# Replacements in a minibinder against LexA repressor

The target was the bacterial LexA repressor: MGYYDSVYSEELPHRAISLYMYLKERTDKKGQCFPAMSTIAEELNLSRRTIQRAVADLEKAGFIKTEQRFRRKGGKSSLLYTILK

The starting binder had this sequence: MSKKARRFARFFFRLADFFSREGPRVIEEHKKGKPPKKRRRRQKEMLKFQESRLKRFERRRKKKVEASEEEIKIYKKYKKELKKVKKVLQ

Modelled complex:
Amino acid sequence: MGYYDSVYSEELPHRAISLYMYLKERTDKKGQCFPAMSTIAEELNLSRRTIQRAVADLEKAGFIKTEQRFRRKGGKSSLLYTILK
Amino acid sequence: MSKKARRFARFFFRLADFFSREGPRVIEEHKKGKPPKKRRRRQKEMLKFQESRLKRFERRRKKKVEASEEEIKIYKKYKKELKKVKKVLQ
Repeated sequence: MGYYDSVYSEELPHRAISLYMYLKERTDKKGQCFPAMSTIAEELNLSRRTIQRAVADLEKAGFIKTEQRFRRKGGKSSLLYTILK
Repeated sequence: MSKKARRFARFFFRLADFFSREGPRVIEEHKKGKPPKKRRRRQKEMLKFQESRLKRFERRRKKKVEASEEEIKIYKKYKKELKKVKKVLQ
């Protein structure tokens, strides 16, 4: 199987496949990454709304888990993405 | 920007490698008979994504000799496969 084959075979919408490929490329050995939403939008040339929909698609299908991170002073930081499959 | 540029290039070449395997599968699938409408639409969306990434890669990367011979081979094969897949999906 190729690097992205598992997500391609799931009949997910293209926005979700695009996001998964992007996240998997950026994950560390623990399967985790935390790219900023603005970075994802720029790299994929997708709106924030479309990316949010893609995140939901991947979570529903069990490919990723997201966790909200916070700075020491309490402000929201980027999401932590964990690749599950 | 050089760290981001390296990451962007790695992402592009991984996509190219993926498509070099998937493209022939799309072509072969099409020769065996017209795939279901939903599957063909997904293949067209993948093609559009790949073309967008190629255009973005070419815009950001000036012509340069620093690309390895292996990267040049991957790039040329990738463009040939895109052209073939586009033809069968028309």

All structures and effects on binding described here were computed predictions, not measurements.

## Step 1: F to R at position 11, F to W at 18, Q to F at 43 and F to N at 49

In binder helix 1, F11 lay against target M21, Y22 and E25, and F18 against target Y4, Y8 and M21. In helix 2, F49 met target H14 and S18, while Q43 had no stable partner.

Predicted binding decreased, so the starting design remained the incumbent, the best so far. The variant could not be placed reliably on the target. Disturbing three aromatic contacts may have cost too much, but no single replacement could be blamed.

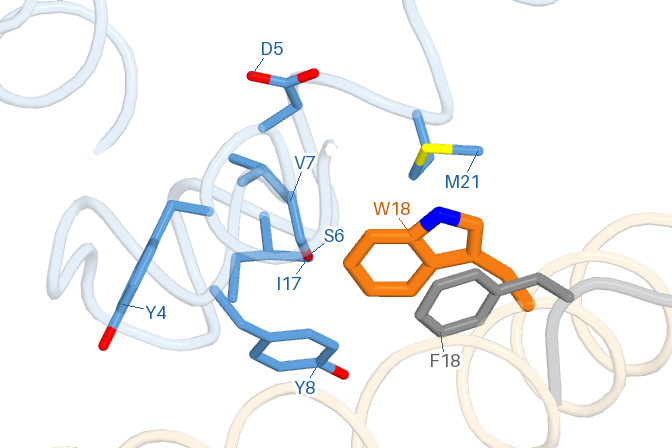
F to W at binder position 18, with the old side chain in gray, the new one in orange and target residues, including Y4, Y8 and M21, in blue. These views use one predicted model apiece and draw its polar contacts as dashes; the text goes by what most predictions agree on, which may be fewer bonds.

## Step 2: F to L at position 18 and R to W at 21

Binder F18 rested among target Y4, Y8 and M21. Nearby in helix 1, R21 only grazed target G2 and D5.

In predicted binding, the pair was a step backward from the incumbent and was dropped. Its placement was uncertain. A smaller side chain at 18 or the lost charge at 21 could have been responsible.

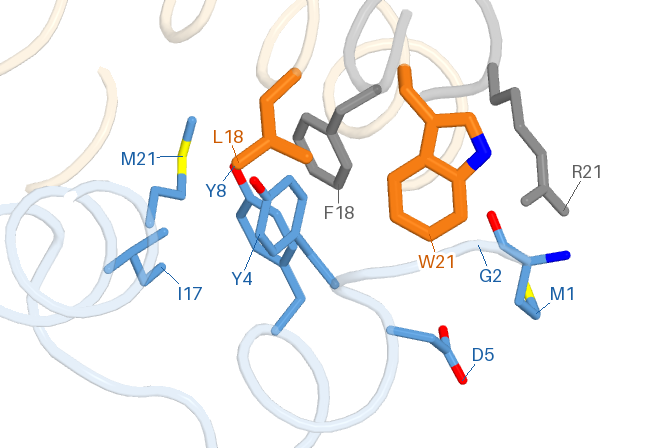
F to L at position 18 and R to W at 21, near target D5, Y8 and M21.

## Step 3: F to H at position 49

The ring of binder F49 lay against target H14 and S18.

Modelled binding seemed weaker than for the incumbent, which stayed. No dependable binding arrangement emerged. Histidine is also a flat ring but is smaller and more polar, which perhaps suited these surroundings less well.

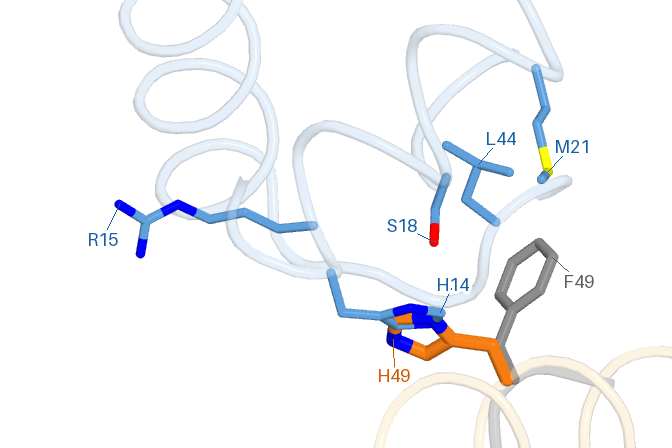
F to H at position 49, with the variant laid onto the earlier design's pose, near target H14 and S18.

## Step 4: R to Q at position 53

Binder R53, in helix 2, made a hydrogen bond to the backbone of target E43.

Predicted binding showed essentially no change, and the replacement was not kept. The new contacts were unresolved. Glutamine can also donate a hydrogen bond, so the arginine's charge may have been dispensable at this stage.

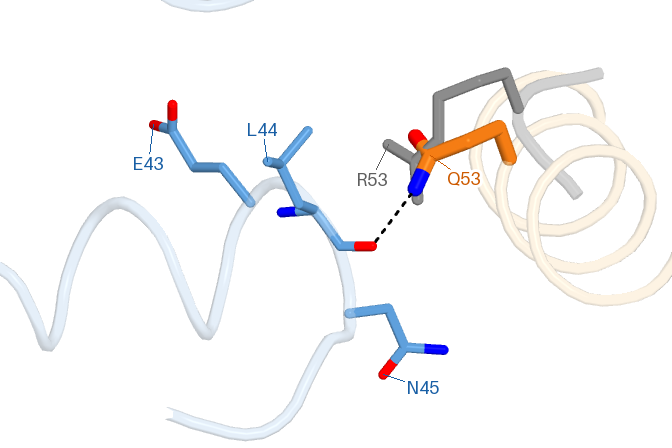
R to Q at position 53, near target E43, L44 and N45.

## Step 5: R to G at position 14

Binder R14, in helix 1, lay against target Y3 and E25, with a hydrogen bond to the first and a salt bridge to the second.

For computed binding, this was a setback, and the incumbent stood. The complex was poorly defined. Glycine has no side chain to make those contacts and tends to destabilize helices, and either could explain the loss.

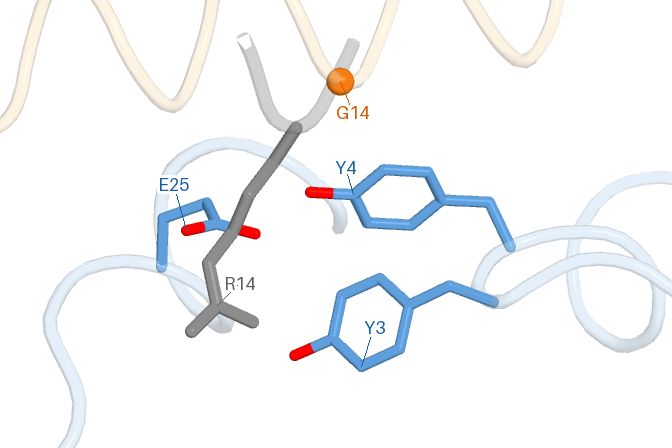
R to G at position 14, near target Y3, Y4 and E25.

## Step 6: F to V at position 18

This time binder F18, the neighbor of target Y4, Y8 and M21, was replaced alone.

Predicted binding appeared weaker than the incumbent's, so F18 stayed. The variant found no reliable placement. Short, branched valine probably could not span a hydrophobic patch that suited phenylalanine.

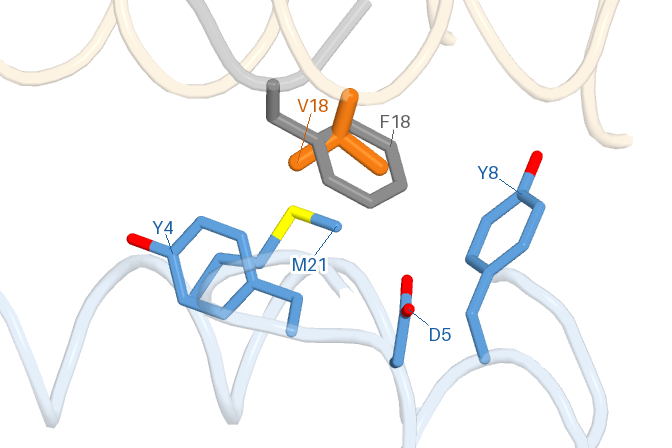
F to V at position 18, near target Y4, Y8 and M21.

## Step 7: R to E at position 7 and E to Y at 45

Binder R7, in helix 1, lay against target R26 despite their shared positive charge. Binder E45, in helix 2, touched target H14.

The computed effect was a decrease in binding, and neither replacement was retained. The new contacts could not be trusted. Reversing the charge might have relieved repulsion from target R26, but target E25 next door was acidic, and the tyrosine's effect could not be separated out.

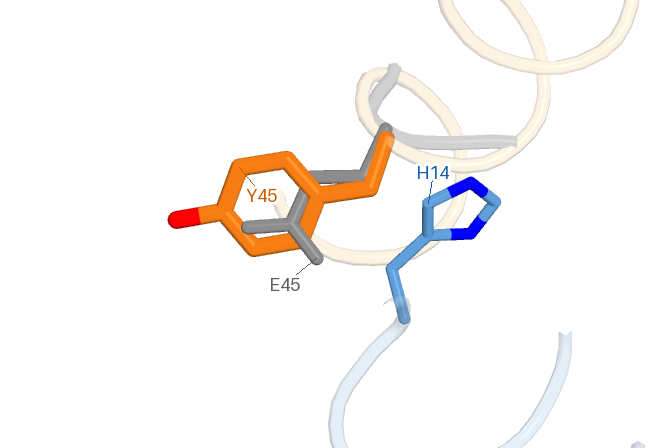
E to Y at position 45, with the variant laid onto the earlier design's pose, near target H14.

## Step 8: R to L at position 21

Binder R21 made only glancing contact with target G2 and D5.

In predicted binding, leucine was a step down from the incumbent and was discarded. Its position on the target was unclear. The arginine's light contacts hardly explained this, though attraction to acidic target D5 may have mattered.

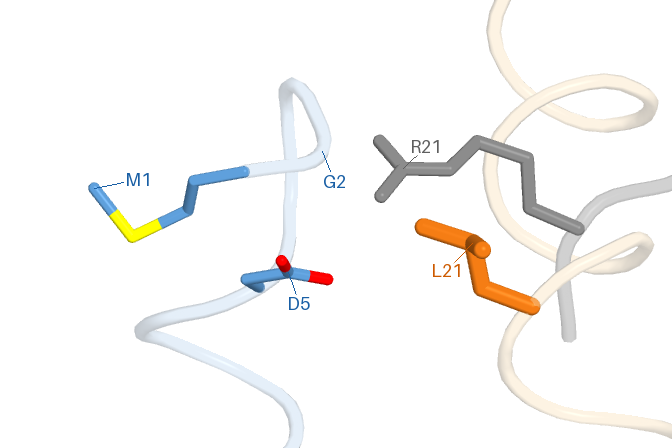
R to L at position 21, near target G2 and D5.

## Step 9: R to K at position 21 and R to A at 53

Binder R21 brushed target G2 and D5, while R53 hydrogen bonded to the backbone of target E43.

Modelled binding seemed level with the incumbent, which was retained. No trustworthy contacts emerged. Unless the effects cancelled, lysine's positive charge sufficed at 21, and the hydrogen bond from 53 contributed little here.

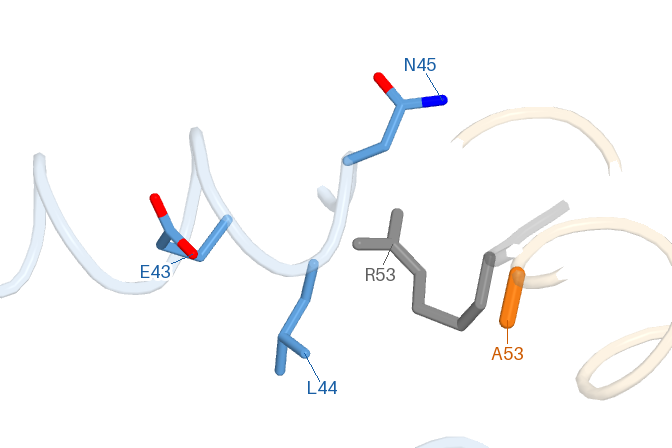
R to A at position 53, near target E43, L44 and N45.

## Step 10: R to Q at position 60

Binder R60, in helix 2, formed a salt bridge with target E43.

Predicted binding increased, and this variant became the incumbent. Q60 had no lasting contact with the target, so the contacts did not explain the gain. Exposed salt bridges can be worth little, because water competes for both charges.

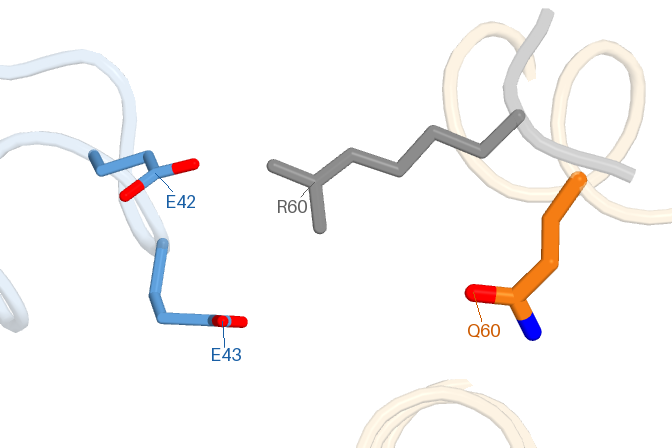
R to Q at position 60, near target E42 and E43.

## Step 11: M to I at position 46

Binder M46, in helix 2, lay against target Y8 and H14.

In computed binding, this was a large step backward from the incumbent, and it was dropped. The variant had no well-defined placement. Isoleucine branches close to the backbone and may have fitted awkwardly beside target H14.

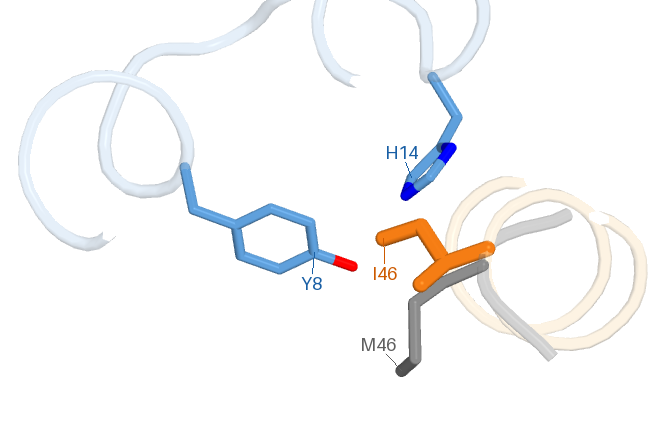
M to I at position 46, with the variant laid onto the earlier design's pose, near target Y8 and H14.

## Step 12: R to Y at position 21

In the incumbent, binder R21 now formed a salt bridge with target D5.

Predicted binding looked far weaker than for the incumbent, so R21 stayed. The complex could not be modelled with confidence. Tyrosine, like leucine and tryptophan, lacked the positive charge that lysine had preserved, suggesting that charge mattered in this arrangement.

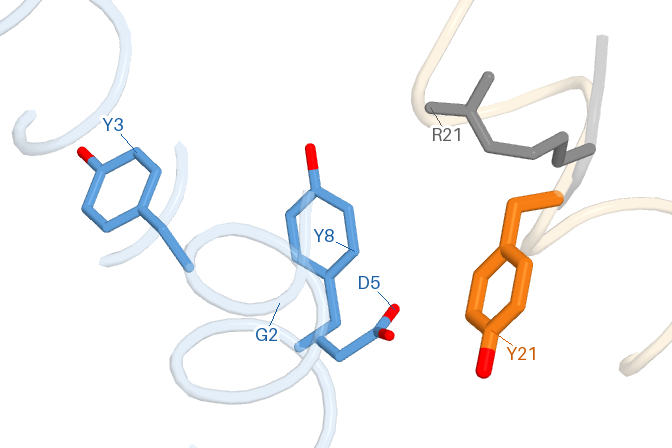
R to Y at position 21, near target G2, D5 and Y8.

## Step 13: L to I at position 15 and F to L at 49

Binder L15, in helix 1, touched target Y4 and M21. F49 rested against target H14, S18 and L44.

The predicted change was a large decrease in binding, and the pair was set aside. The new contacts were uncertain. Both replacements stayed hydrophobic, so shape probably mattered, whether the shifted branch at 15 or the missing ring at 49.

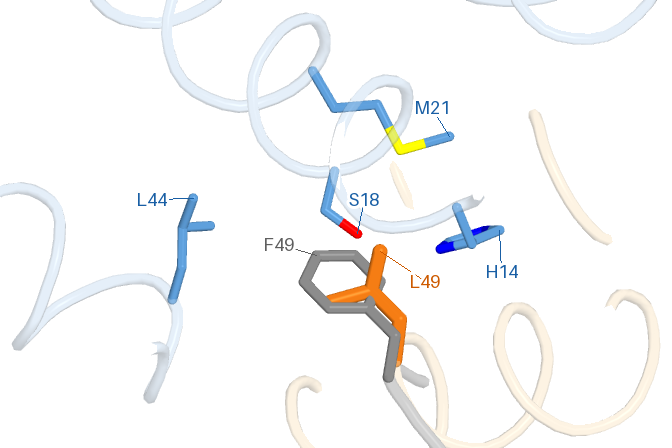
F to L at position 49, with the variant laid onto the earlier design's pose, near target H14, S18 and L44.

## Step 14: M to D at position 46

Binder M46 still sat against target Y8 and H14.

In predicted binding, aspartate was a large improvement over the incumbent and took its place. D46 touched target H14 and accepted a hydrogen bond from its backbone. An exposed backbone NH near the start of a helix suits a short acidic side chain, so this probably supplied an anchor that neither methionine nor isoleucine could.

The binder also shifted. Its K4 reached target E42, and R7 formed a salt bridge with target E43. Binder R14, F18 and E22 lost their packing against target Y3, Y4 and Y8, respectively.

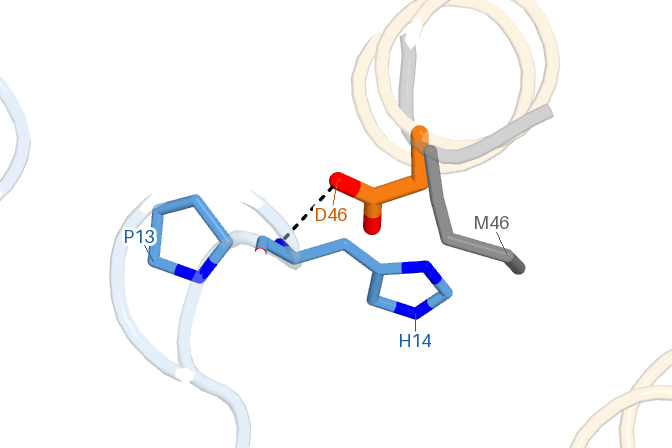
M to D at position 46, with the old binder laid onto the new pose, near target P13 and H14.

## Step 15: Q to H at position 50 and R to N at 56

In helix 2, binder Q50 hydrogen bonded to target H14, and R56 lay against target N45.

Computed binding seemed stronger than for the incumbent, and both replacements were carried forward. H50 kept the hydrogen bond and added packing against target H14, while N56 bonded to the backbone of target N45. Either contact could have helped.

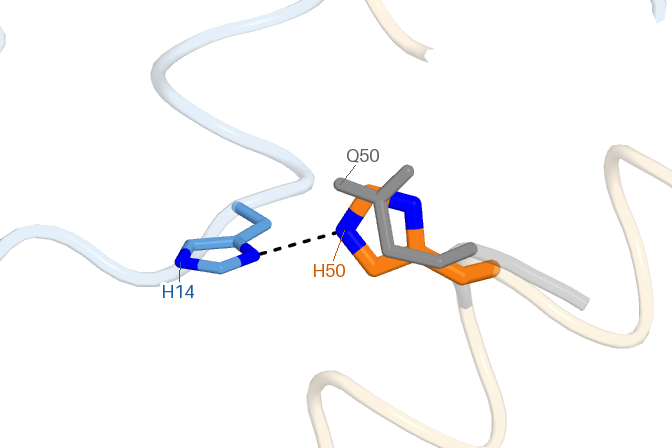
Q to H at position 50, beside target H14.

## Step 16: R to Q at position 53

Since the shift, binder R53 had come to hydrogen bond with the backbone of target L44 and N45 and to touch target L46.

Predicted binding decreased, and the incumbent held. Q53 kept only the bond to target L44, while binder F11 traded contact with target E25 for S18. The replacement had been neutral in step 4, but the longer arginine apparently contributed more in this setting.

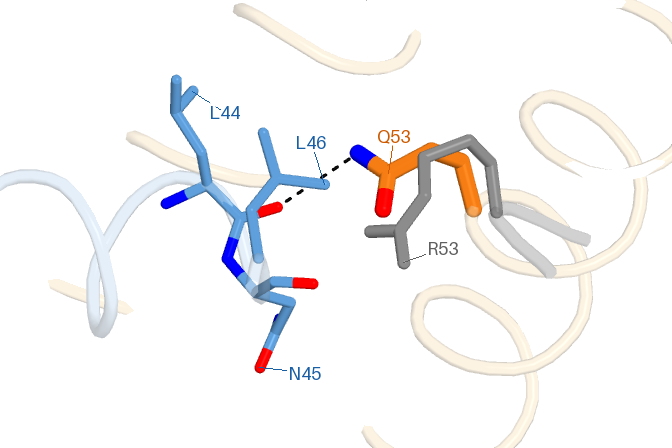
R to Q at position 53, near target L44, N45 and L46.

## Step 17: R to K at position 7 and E to S at 22

Binder R7 formed a salt bridge with target E43, close to positively charged target R26. E22, in helix 1, only skimmed target H14.

For modelled binding, the pair was neither a gain nor a loss, and it was not adopted. K7 and S22 reproduced the old contacts, which probably explained the tie. Binder R14 gained contact with target M21, and R21 a salt bridge with target D5, without evident benefit.

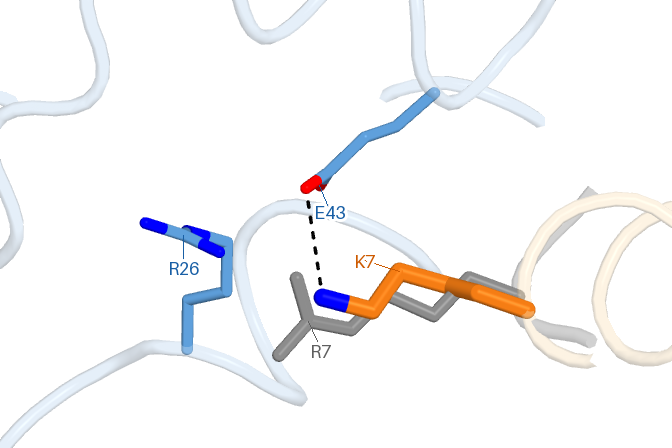
R to K at position 7, near target R26 and E43.

## Step 18: R to M at position 53 and N to R at 56

Binder R53 bonded to the backbone of target L44 and N45 and touched L46. Binder N56 also bonded to the target N45 backbone.

Predicted binding appeared weaker than the incumbent's, so both replacements were dropped. M53 only grazed target L44 and L46, and R56 merely rested against target N45. Losing the backbone hydrogen bonds at both positions was the likely cause.

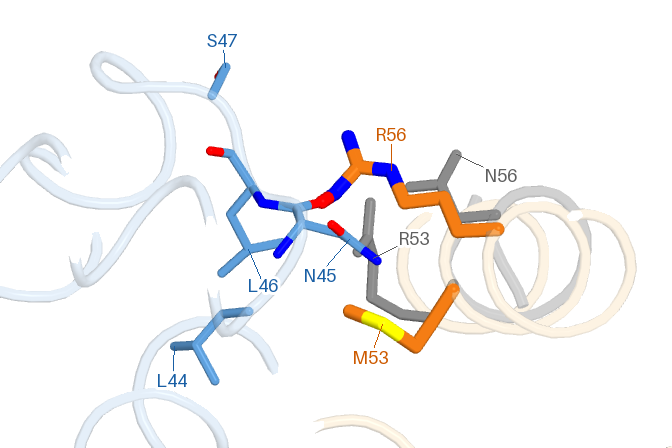
R to M at position 53 and N to R at 56, near target L44, N45 and L46.

## Step 19: F to Y at position 8, F to H at 49, R to Q at 53 and Q to R at 60

Binder F8, in helix 1, lay against target L44 and N45, and F49 against target H14, R15, S18 and L46. R53 held the backbone of target L44 and N45 and touched L46, while Q60 brushed target N45.

Predicted binding increased, and the variant became the incumbent. H49 preserved the ring's contacts and added a hydrogen bond to target S18. R60 formed a salt bridge with target E42, a different partner from before. Q53 kept only the bond to target L44, and Y8 just grazed target E43. Binder R7 gained packing against target E25 and R26 and lost it against E43, R10 settled against target E25, and K4 left target E42.

The new polar contacts may have outweighed the losses, but no replacement could be credited alone. Histidine at 49, glutamine at 53 and arginine at 60 had each compared unfavorably before, so their value seemed to depend on the binder's placement and neighboring residues.

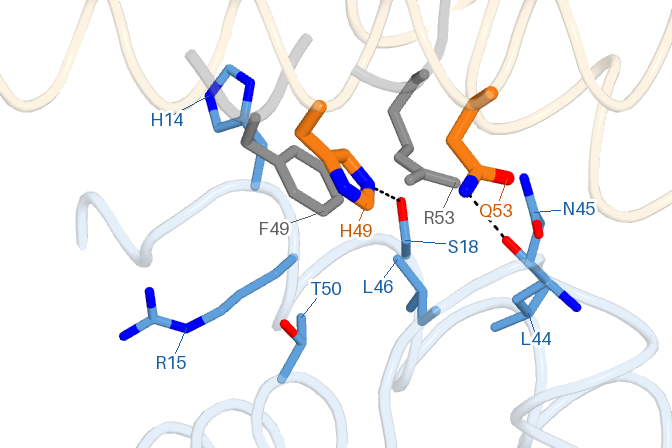
F to H at position 49 and R to Q at 53, near target H14, S18, L44 and L46.

## The resulting design

The best design overall came from step 19: MSKKARRYARFFFRLADFFSREGPRVIEEHKKGKPPKKRRRRQKEDLKHHESQLKNFERRRKKKVEASEEEIKIYKKYKKELKKVKKVLQ

It differed from the start by F to Y at position 8, M to D at 46, F to H at 49, Q to H at 50, R to Q at 53 and R to N at 56. Its predicted binding was far stronger, and its interface was modelled with confidence.

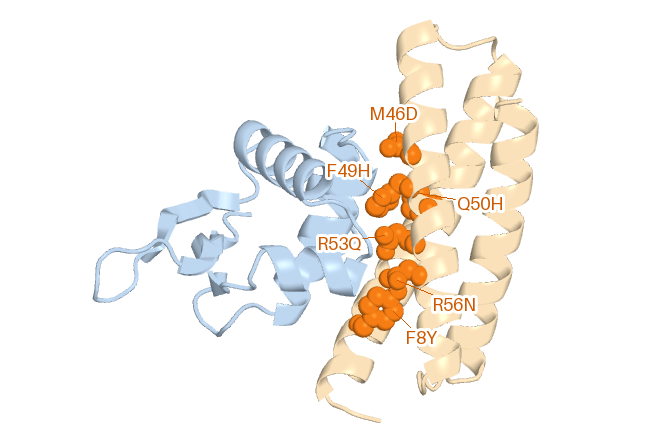
The whole final complex, with the target in pale blue, the binder in pale orange and side chains that differ from the start as orange spheres.

## What the predictions favored for this target

The predictions favored a hydrophobic face on binder helix 1, with F11, L15 and F18 gathered around target M21 and F19 against target H14. F18 also covered target Y8, H14 and I17, and every variant that replaced it scored as a weaker predicted binder.

On helix 2, they favored polar side chains that combined packing with hydrogen bonds. The clearest case was aspartate at 46, bonded to the target H14 backbone. Histidines at 49 and 50 bonded to target S18 and H14, and hydrogen bond donors at 53 and 56 met the backbone of target L44 and E43, although these residues arrived only in combinations.

Positive charges bordered the interface: binder R10 and R14 paired with target E25, R39 with target E11, and R60 with target E42.

The predictions argued against glycine at binder position 14, valine at 18, isoleucine at 46 and giving up the backbone bonds at both 53 and 56. Before the binder shifted, they also disfavored uncharged, hydrophobic residues at 21. Preferences at 49, 53 and 60 varied with context, so a replacement rejected in one arrangement was worth retesting in another.